# A nanobody against cysteine dioxygenase

The target is cysteine dioxygenase from Candidatus Vogelbacteria bacterium.

Target sequence: MSCKPKRKVLFKNPDIVIFTLTWQPGDRGTIHRHSGSHMSLTKVLRGQIIETHFDKATDKYVESSSQFYSAGQVVQDGGLDAHRLSNGSNDITVTLHTEMPPMNEIQIPNEKIILWHKPITQPHT

Starting nanobody, numbered sequentially rather than by an antibody scheme: QVQLVESGGGLVQAGGSLRLSCAASGFTSSIFLMAWYRQAPGKEREWVAAILPLMGIIKYADSVKGRFTISRDNAKNTVYLQMNSLKPEDTAVYYCYVVDDREYWGQGTQVTVSA

In silico complex, binder last:
Amino acid sequence: MSCKPKRKVLFKNPDIVIFTLTWQPGDRGTIHRHSGSHMSLTKVLRGQIIETHFDKATDKYVESSSQFYSAGQVVQDGGLDAHRLSNGSNDITVTLHTEMPPMNEIQIPNEKIILWHKPITQPHT
Amino acid sequence: QVQLVESGGGLVQAGGSLRLSCAASGFTSSIFLMAWYRQAPGKEREWVAAILPLMGIIKYADSVKGRFTISRDNAKNTVYLQMNSLKPEDTAVYYCYVVDDREYWGQGTQVTVSA
Repeated sequence: MSCKPKRKVLFKNPDIVIFTLTWQPGDRGTIHRHSGSHMSLTKVLRGQIIETHFDKATDKYVESSSQFYSAGQVVQDGGLDAHRLSNGSNDITVTLHTEMPPMNEIQIPNEKIILWHKPITQPHT
Repeated sequence: QVQLVESGGGLVQAGGSLRLSCAASGFTSSIFLMAWYRQAPGKEREWVAAILPLMGIIKYADSVKGRFTISRDNAKNTVYLQMNSLKPEDTAVYYCYVVDDREYWGQGTQVTVSA
């Protein structure tokens, strides 16, 4: 069983990609960073998204904060710090994504990630 | 049947202003992006400003922030680019660009900024 969301591309060319992600309960994206100037926008169409930030400390990335986004809200990403998106609900979450230019994600290897050993907060029930 | 009609280009002295218009018609799907691109002679086409209607977001390239303003008529599919404090470096052909499930380009309008 995959813990990654399902991607559907709506439009793509060398300068832009527009796609949806469908997140099942428990689904998580990768922990990654972007290089250079990059616009990455995520709108929550249904459900909730948790954005978790990771700060670089020497050669490790340390979990620093999390934010919740509900339907209608937009997660704006263009920084150099690492982050992860994950489903923040016990139901299906759907997100709309626009990247200009398309994907320049650099995945952070698990051995470089330090977690606080606290669970990600689930904002319902 | 999709039509993009651009206007407002021309010659202007440095420090001057121009307003570009793009009338968009014939779209039957949701519009994901309305944008302006530009291409200077000998350079790659570059993004300038965008409206992402489904996200409620407006974005600008760093080179034009604070000088250019993109807007749209809420009742019409018309997008504008107000260009203030123009510099010779802004000289380019400016293209209207719209994305639904396909991409569409306007014909381009020349903007020339003299020193």

Nothing here is measured; every structure and effect is a prediction.

## The binder's three loops

The thing to know about F32Y+L33M+L54F+V99E is that it is predicted to weaken binding. The mutant has no reliable pose, so any explanation is an inference. The binder's V99 lies against target F11, and glutamate would bring a charge to that oily contact. The starting design stays.

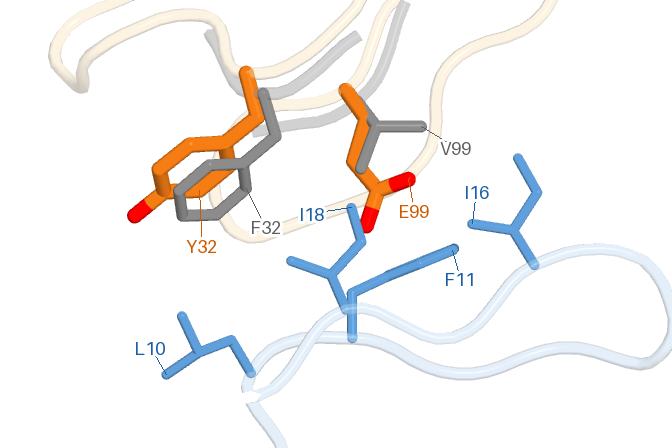
F32Y and V99E overlaid on the earlier pose, old side chains gray and new ones orange, with target L10, F11, I16 and I18 in blue. Each close-up shows one of several predicted models, with close polar atoms joined by dashes; the text counts only contacts that most of the models share.

The F32W+L33E+R102Y+E103H mutant is predicted to bind more weakly than the starting design. Its placement is uncertain. Tryptophan may crowd target L10 and I18, which the binder's F32 touches, while histidine may not reproduce the hydrogen bond from binder E103 to target N13.

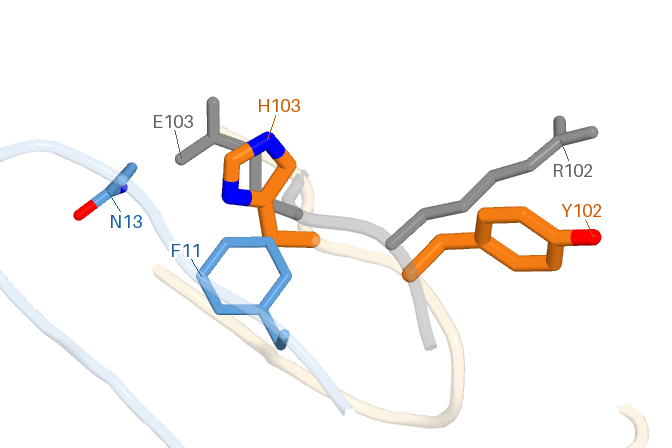
E103H and R102Y overlaid on the earlier pose, near target F11 and N13.

Predicted affinity after M55L+I57L+Y97S+E103D is reduced, again without a dependable pose. Three replacements look mild, but serine is probably too short to stand in for the binder's Y97, which hydrogen-bonds to target N13 and rests on target I16.

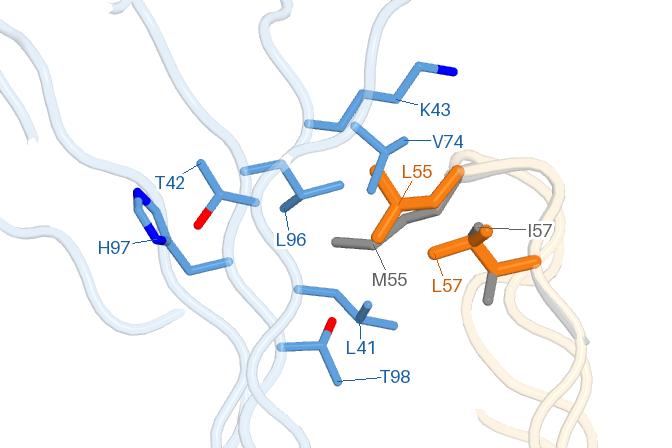
M55L and I57L overlaid on the earlier pose, near target L41, V74 and L96.

## CDR2 and the target's strands

The modelled interface of F32Y+L52F+M55F+V99I is far better than the starting one. The binder's F52 keeps leucine's contacts with target L41 and T98 and adds M39 and M100. Binder F55 keeps methionine's contacts with target L41, L96 and H97 and adds T42, K43, V74 and T98.

In CDR3, I99 reaches target I16 as well as F11, while Y32 in CDR1 keeps the old partners. Larger nonpolar side chains seem to cover these strands more fully, though no single replacement can take the credit. All four carry forward in the best design so far.

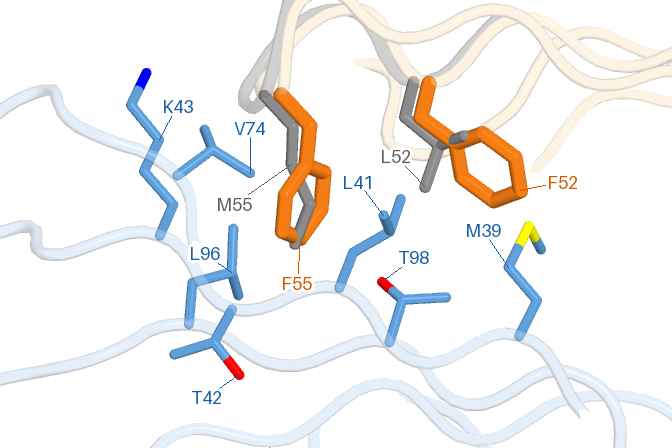
M55F and L52F among target M39, L41, K43, V74, L96 and T98.

With Y32M+L33I+F52R+Y97R in place, the binder is expected to bind far worse than the best design so far. The modelled pose is unreliable. Arginine at binder position 52 would put a charge among target M39, L41 and M100, which offer nothing to balance it. The rings at binder positions 32 and 97 also disappear.

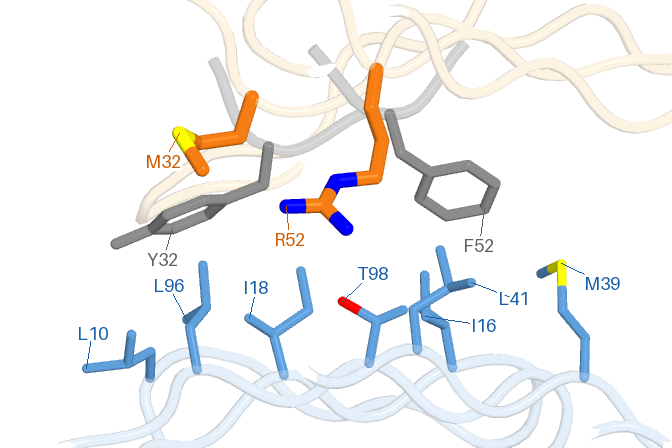
F52R and Y32M overlaid on the earlier pose, near target L10, I18, M39 and L41.

Y32L+L54W+I57G+I99S is predicted to weaken the interaction greatly, and no trustworthy pose emerges. Glycine removes the side chain that meets target L41, and serine offers little to target F11 and I16. Tryptophan may also be too bulky where the binder's L54 meets target L96.

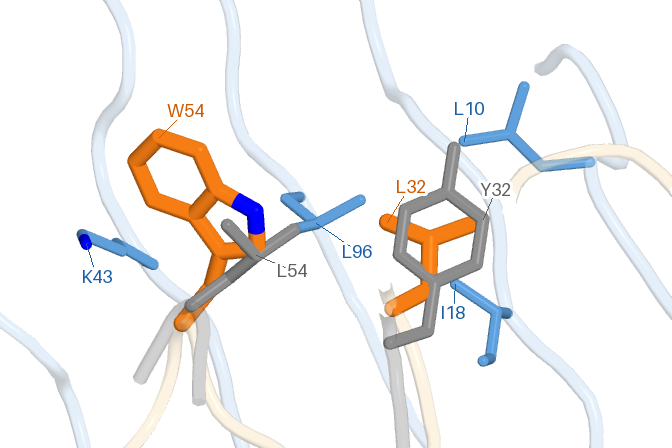
L54W and Y32L near target L10, I18, K43 and L96.

The Y32I+F52L+F55M+E103D mutant is expected to bind far more weakly than the best design so far. Here the losses can be followed. Binder I32 loses target L10, L52 keeps only target T98, and M55 gives up target T42 and V74. Binder D103 preserves the contacts with target F11 and N13.

New contacts elsewhere, including a salt bridge from binder R45 to target D15, do not compensate. This suggests that the three rings matter, at least as a group.

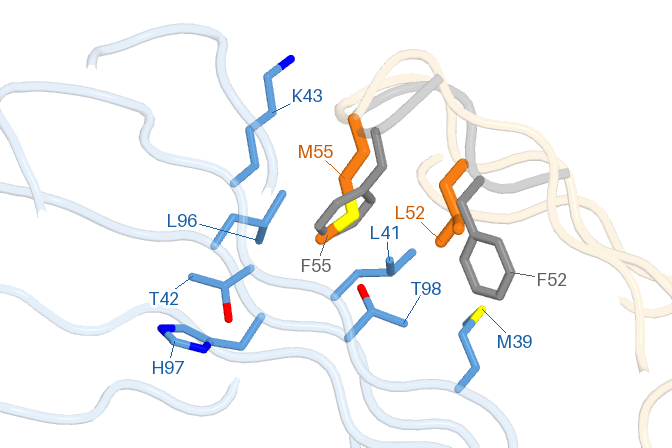
F55M and F52L among target M39, L41, T42, L96 and T98.

Expected affinity after F52L+I99S+D101W+E103F is sharply reduced, and the binder's position is uncertain. Shrinking binder residues 52 and 99 probably uncovers hydrophobic surface around target M39 and F11. Phenylalanine also cannot make the side-chain hydrogen bond that binder E103 offers target N13.

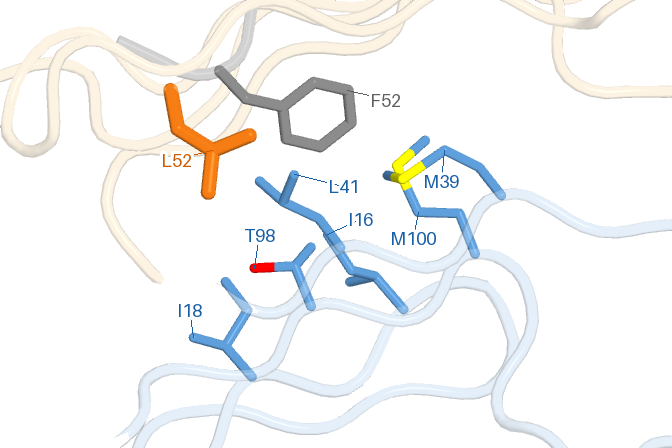
F52L near target I16, M39, L41, T98 and M100.

The computed interface of F52S+F55M+I57F+I99P is far worse than that of the best design so far. The binder settles in a different pose, where its S52 only grazes target L41 and its M55 meets just L41 and Q76. Binder F57 now covers target M39, L41 and M100, while P99 moves to target I18 and L96. A ring at 57 apparently cannot make up for the other changes.

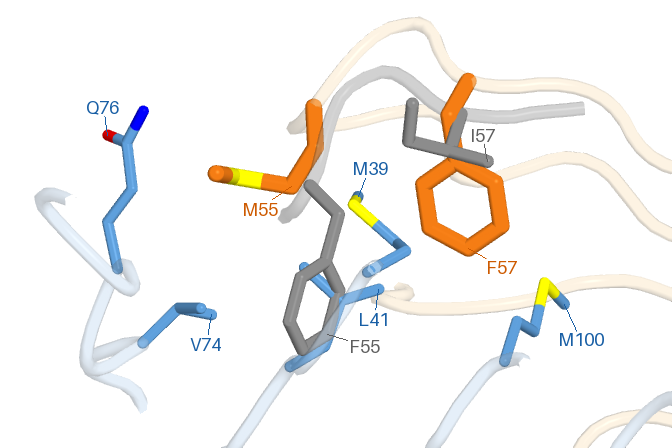
F55M and I57F near target M39, L41, Q76 and M100, with the old binder overlaid on the new pose.

With Y32F+L33N+F55W+Y97W in place, the binder is predicted to bind far worse, with no convincing pose. Three positions stay aromatic, but shape may matter too. Tryptophan could overfill the space that binder F55 occupies among target L41, K43 and L96, or disrupt the bond from binder position 97 to target N13.

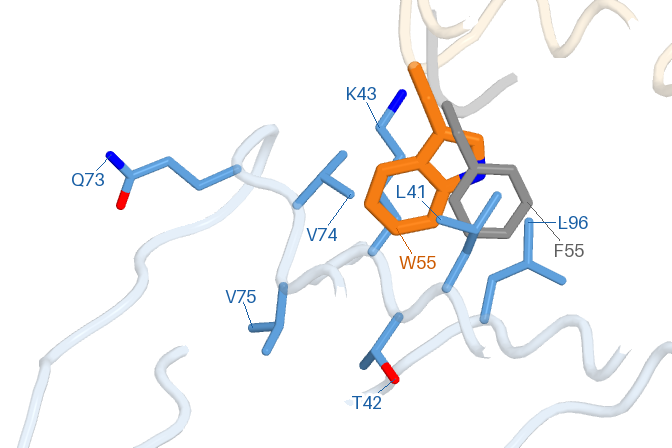
F55W overlaid on the earlier pose, near target L41, K43, V74 and L96.

## Position 54 and the polar contacts

L54I+I57P+R102Y+E103R is predicted to weaken the interaction. The pose shifts: binder I54 loses both the backbone hydrogen bond to target K43 and the contact with L96, and binder P57 only brushes target M100. In CDR3, Y102 has no lasting partner. R103 trades target F11 and N13 for L10 and lies near target K8, where the two positive charges probably repel.

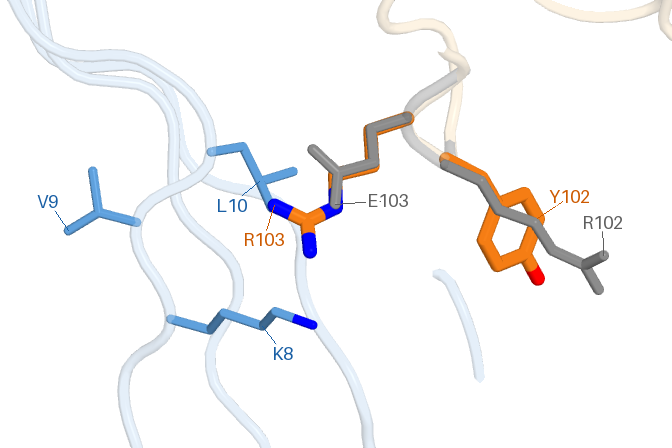
E103R and R102Y near target K8, V9 and L10, with the old binder overlaid on the new pose.

The Y32R+L33D+L54Y+F55H mutant is expected to bind far more weakly than the best design so far. Without a reliable pose, a reasonable guess is excess polarity. Arginine would face target L10 and I18, and histidine is a smaller, more polar ring than the binder's F55, whose partners include target L41 and L96.

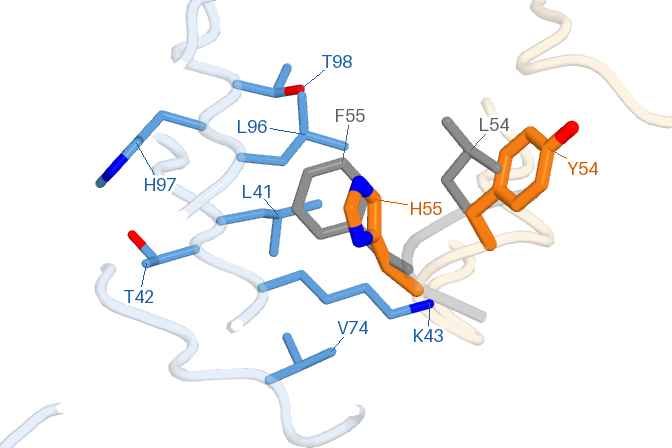
F55H and L54Y overlaid on the earlier pose, near target L41, K43, V74 and L96.

Predicted affinity after L54P+K59D+I99V+R102H is greatly reduced, and the pose is unresolved. Proline constrains the backbone just where the binder hydrogen-bonds to target K43. Aspartate reverses the charge of binder K59 and shortens a side chain that lies along target M39 and bonds to Q76. Either could contribute.

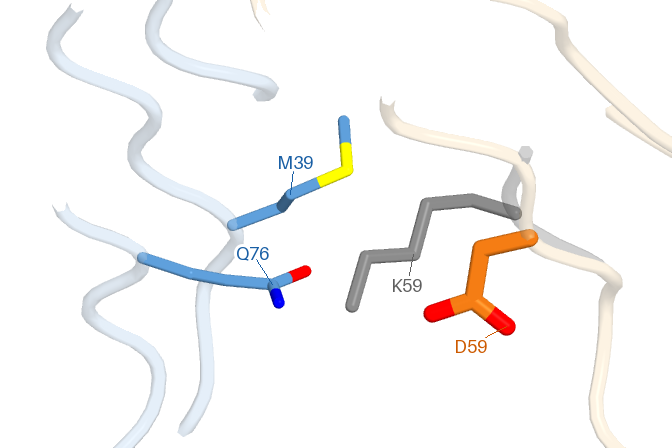
K59D overlaid on the earlier pose, near target M39 and Q76.

The interface of Y32S+L54N+F55M+R102P is predicted to be far worse than that of the best design so far. Its geometry is uncertain, but serine and asparagine would put small polar groups against target L10, I18 and L96. Methionine at binder position 55 also gives up the ring's broad face.

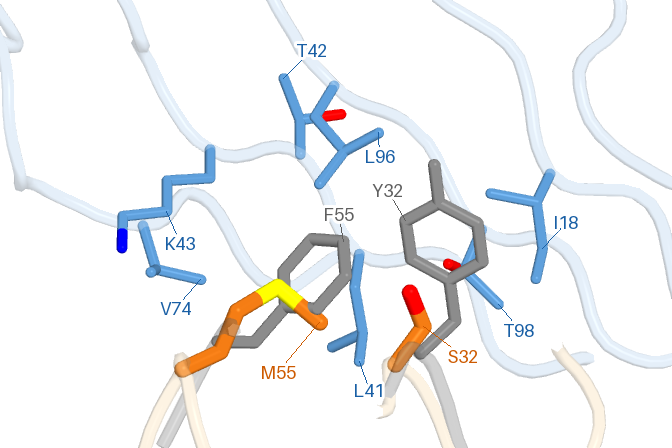
F55M and Y32S overlaid on the earlier pose, near target I18, L41, K43 and L96.

## The rim and CDR3

With S29G+L33A+I57K+D100S in place, the binder is expected to bind far better than the best design so far. Binder positions 29 and 100 have no lasting target contact before or after, and A33 loses leucine's faint touch on target I16. Binder K57 still lies against target L41, presumably through its hydrocarbon stem.

The gains appear elsewhere: binder Y32 reaches target L96, framework Y37 hydrogen-bonds to target D15, and binder K59 meets target M100. The smaller side chains may let the binder settle more closely, but the replaced residues' own contacts do not explain the result. All four replacements carry forward.

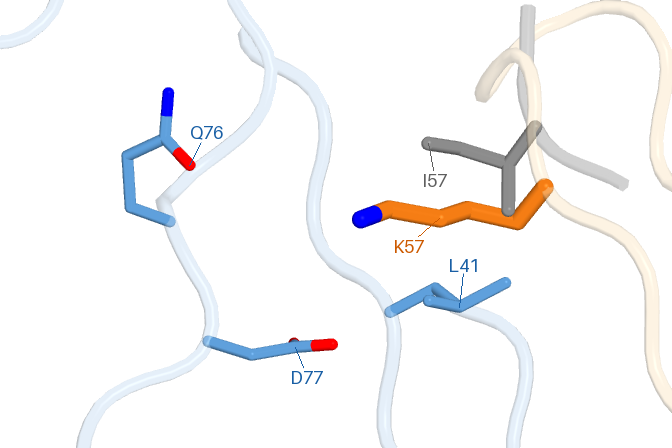
I57K near target L41, Q76 and D77.

L54M+Y97F+I99Y+E103M is predicted to weaken the interaction greatly relative to this new best design, leaving no dependable pose. Phenylalanine lacks the hydroxyl with which binder Y97 presumably bonds to target N13. Tyrosine may also be too large where binder I99 fits against target F11, I16 and I18.

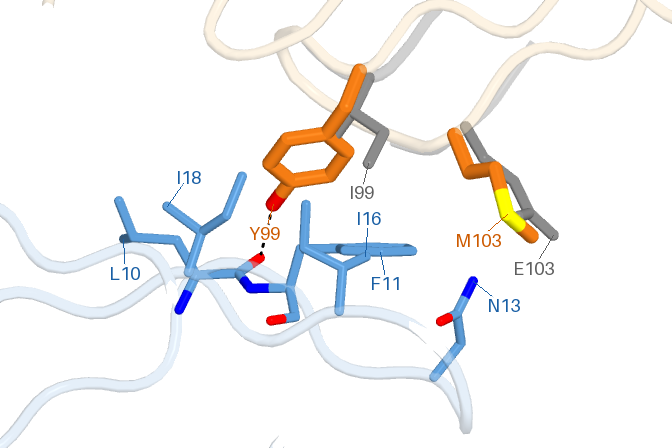
I99Y and E103M overlaid on the earlier pose, near target F11, N13, I16 and I18.

## What the target wants

The overall best design carries F32Y+L52F+M55F+V99I and S29G+L33A+I57K+D100S. Its interface is confidently modelled, and it is predicted to bind far better than the starting nanobody.

Final sequence: QVQLVESGGGLVQAGGSLRLSCAASGFTGSIYAMAWYRQAPGKEREWVAAIFPLFGKIKYADSVKGRFTISRDNAKNTVYLQMNSLKPEDTAVYYCYVISDREYWGQGTQVTVSA

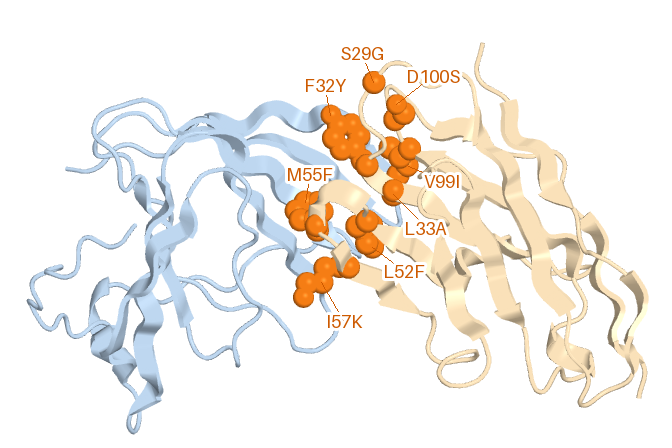
The whole final complex, target pale blue and binder pale orange, with side chains that differ from the start as orange spheres.

The predictions favor nonpolar coverage of two target patches. Around target M39, L41, L96 and T98, they favor phenylalanine at binder positions 52 and 55, with leucine at 54 and its backbone bonded to target K43. Around target L10, F11, I16 and I18, they favor an aromatic ring at binder position 32 and isoleucine at 99.

In supporting roles, binder Y97 and Y37 hydrogen-bond to target N13 and D15, W47 covers target M100, and E103 rests on target F11. Lysines at binder positions 57 and 59 lie along target L41 and M39, and small residues are accommodated at 29, 33 and 100.

The predictions disfavor shrinking the main hydrophobic side chains, placing charges in either patch, using tryptophan at binder positions 32, 54 or 55, and bringing a positive charge near target K8. Every mutant combines several replacements, so these preferences remain inferences from combinations.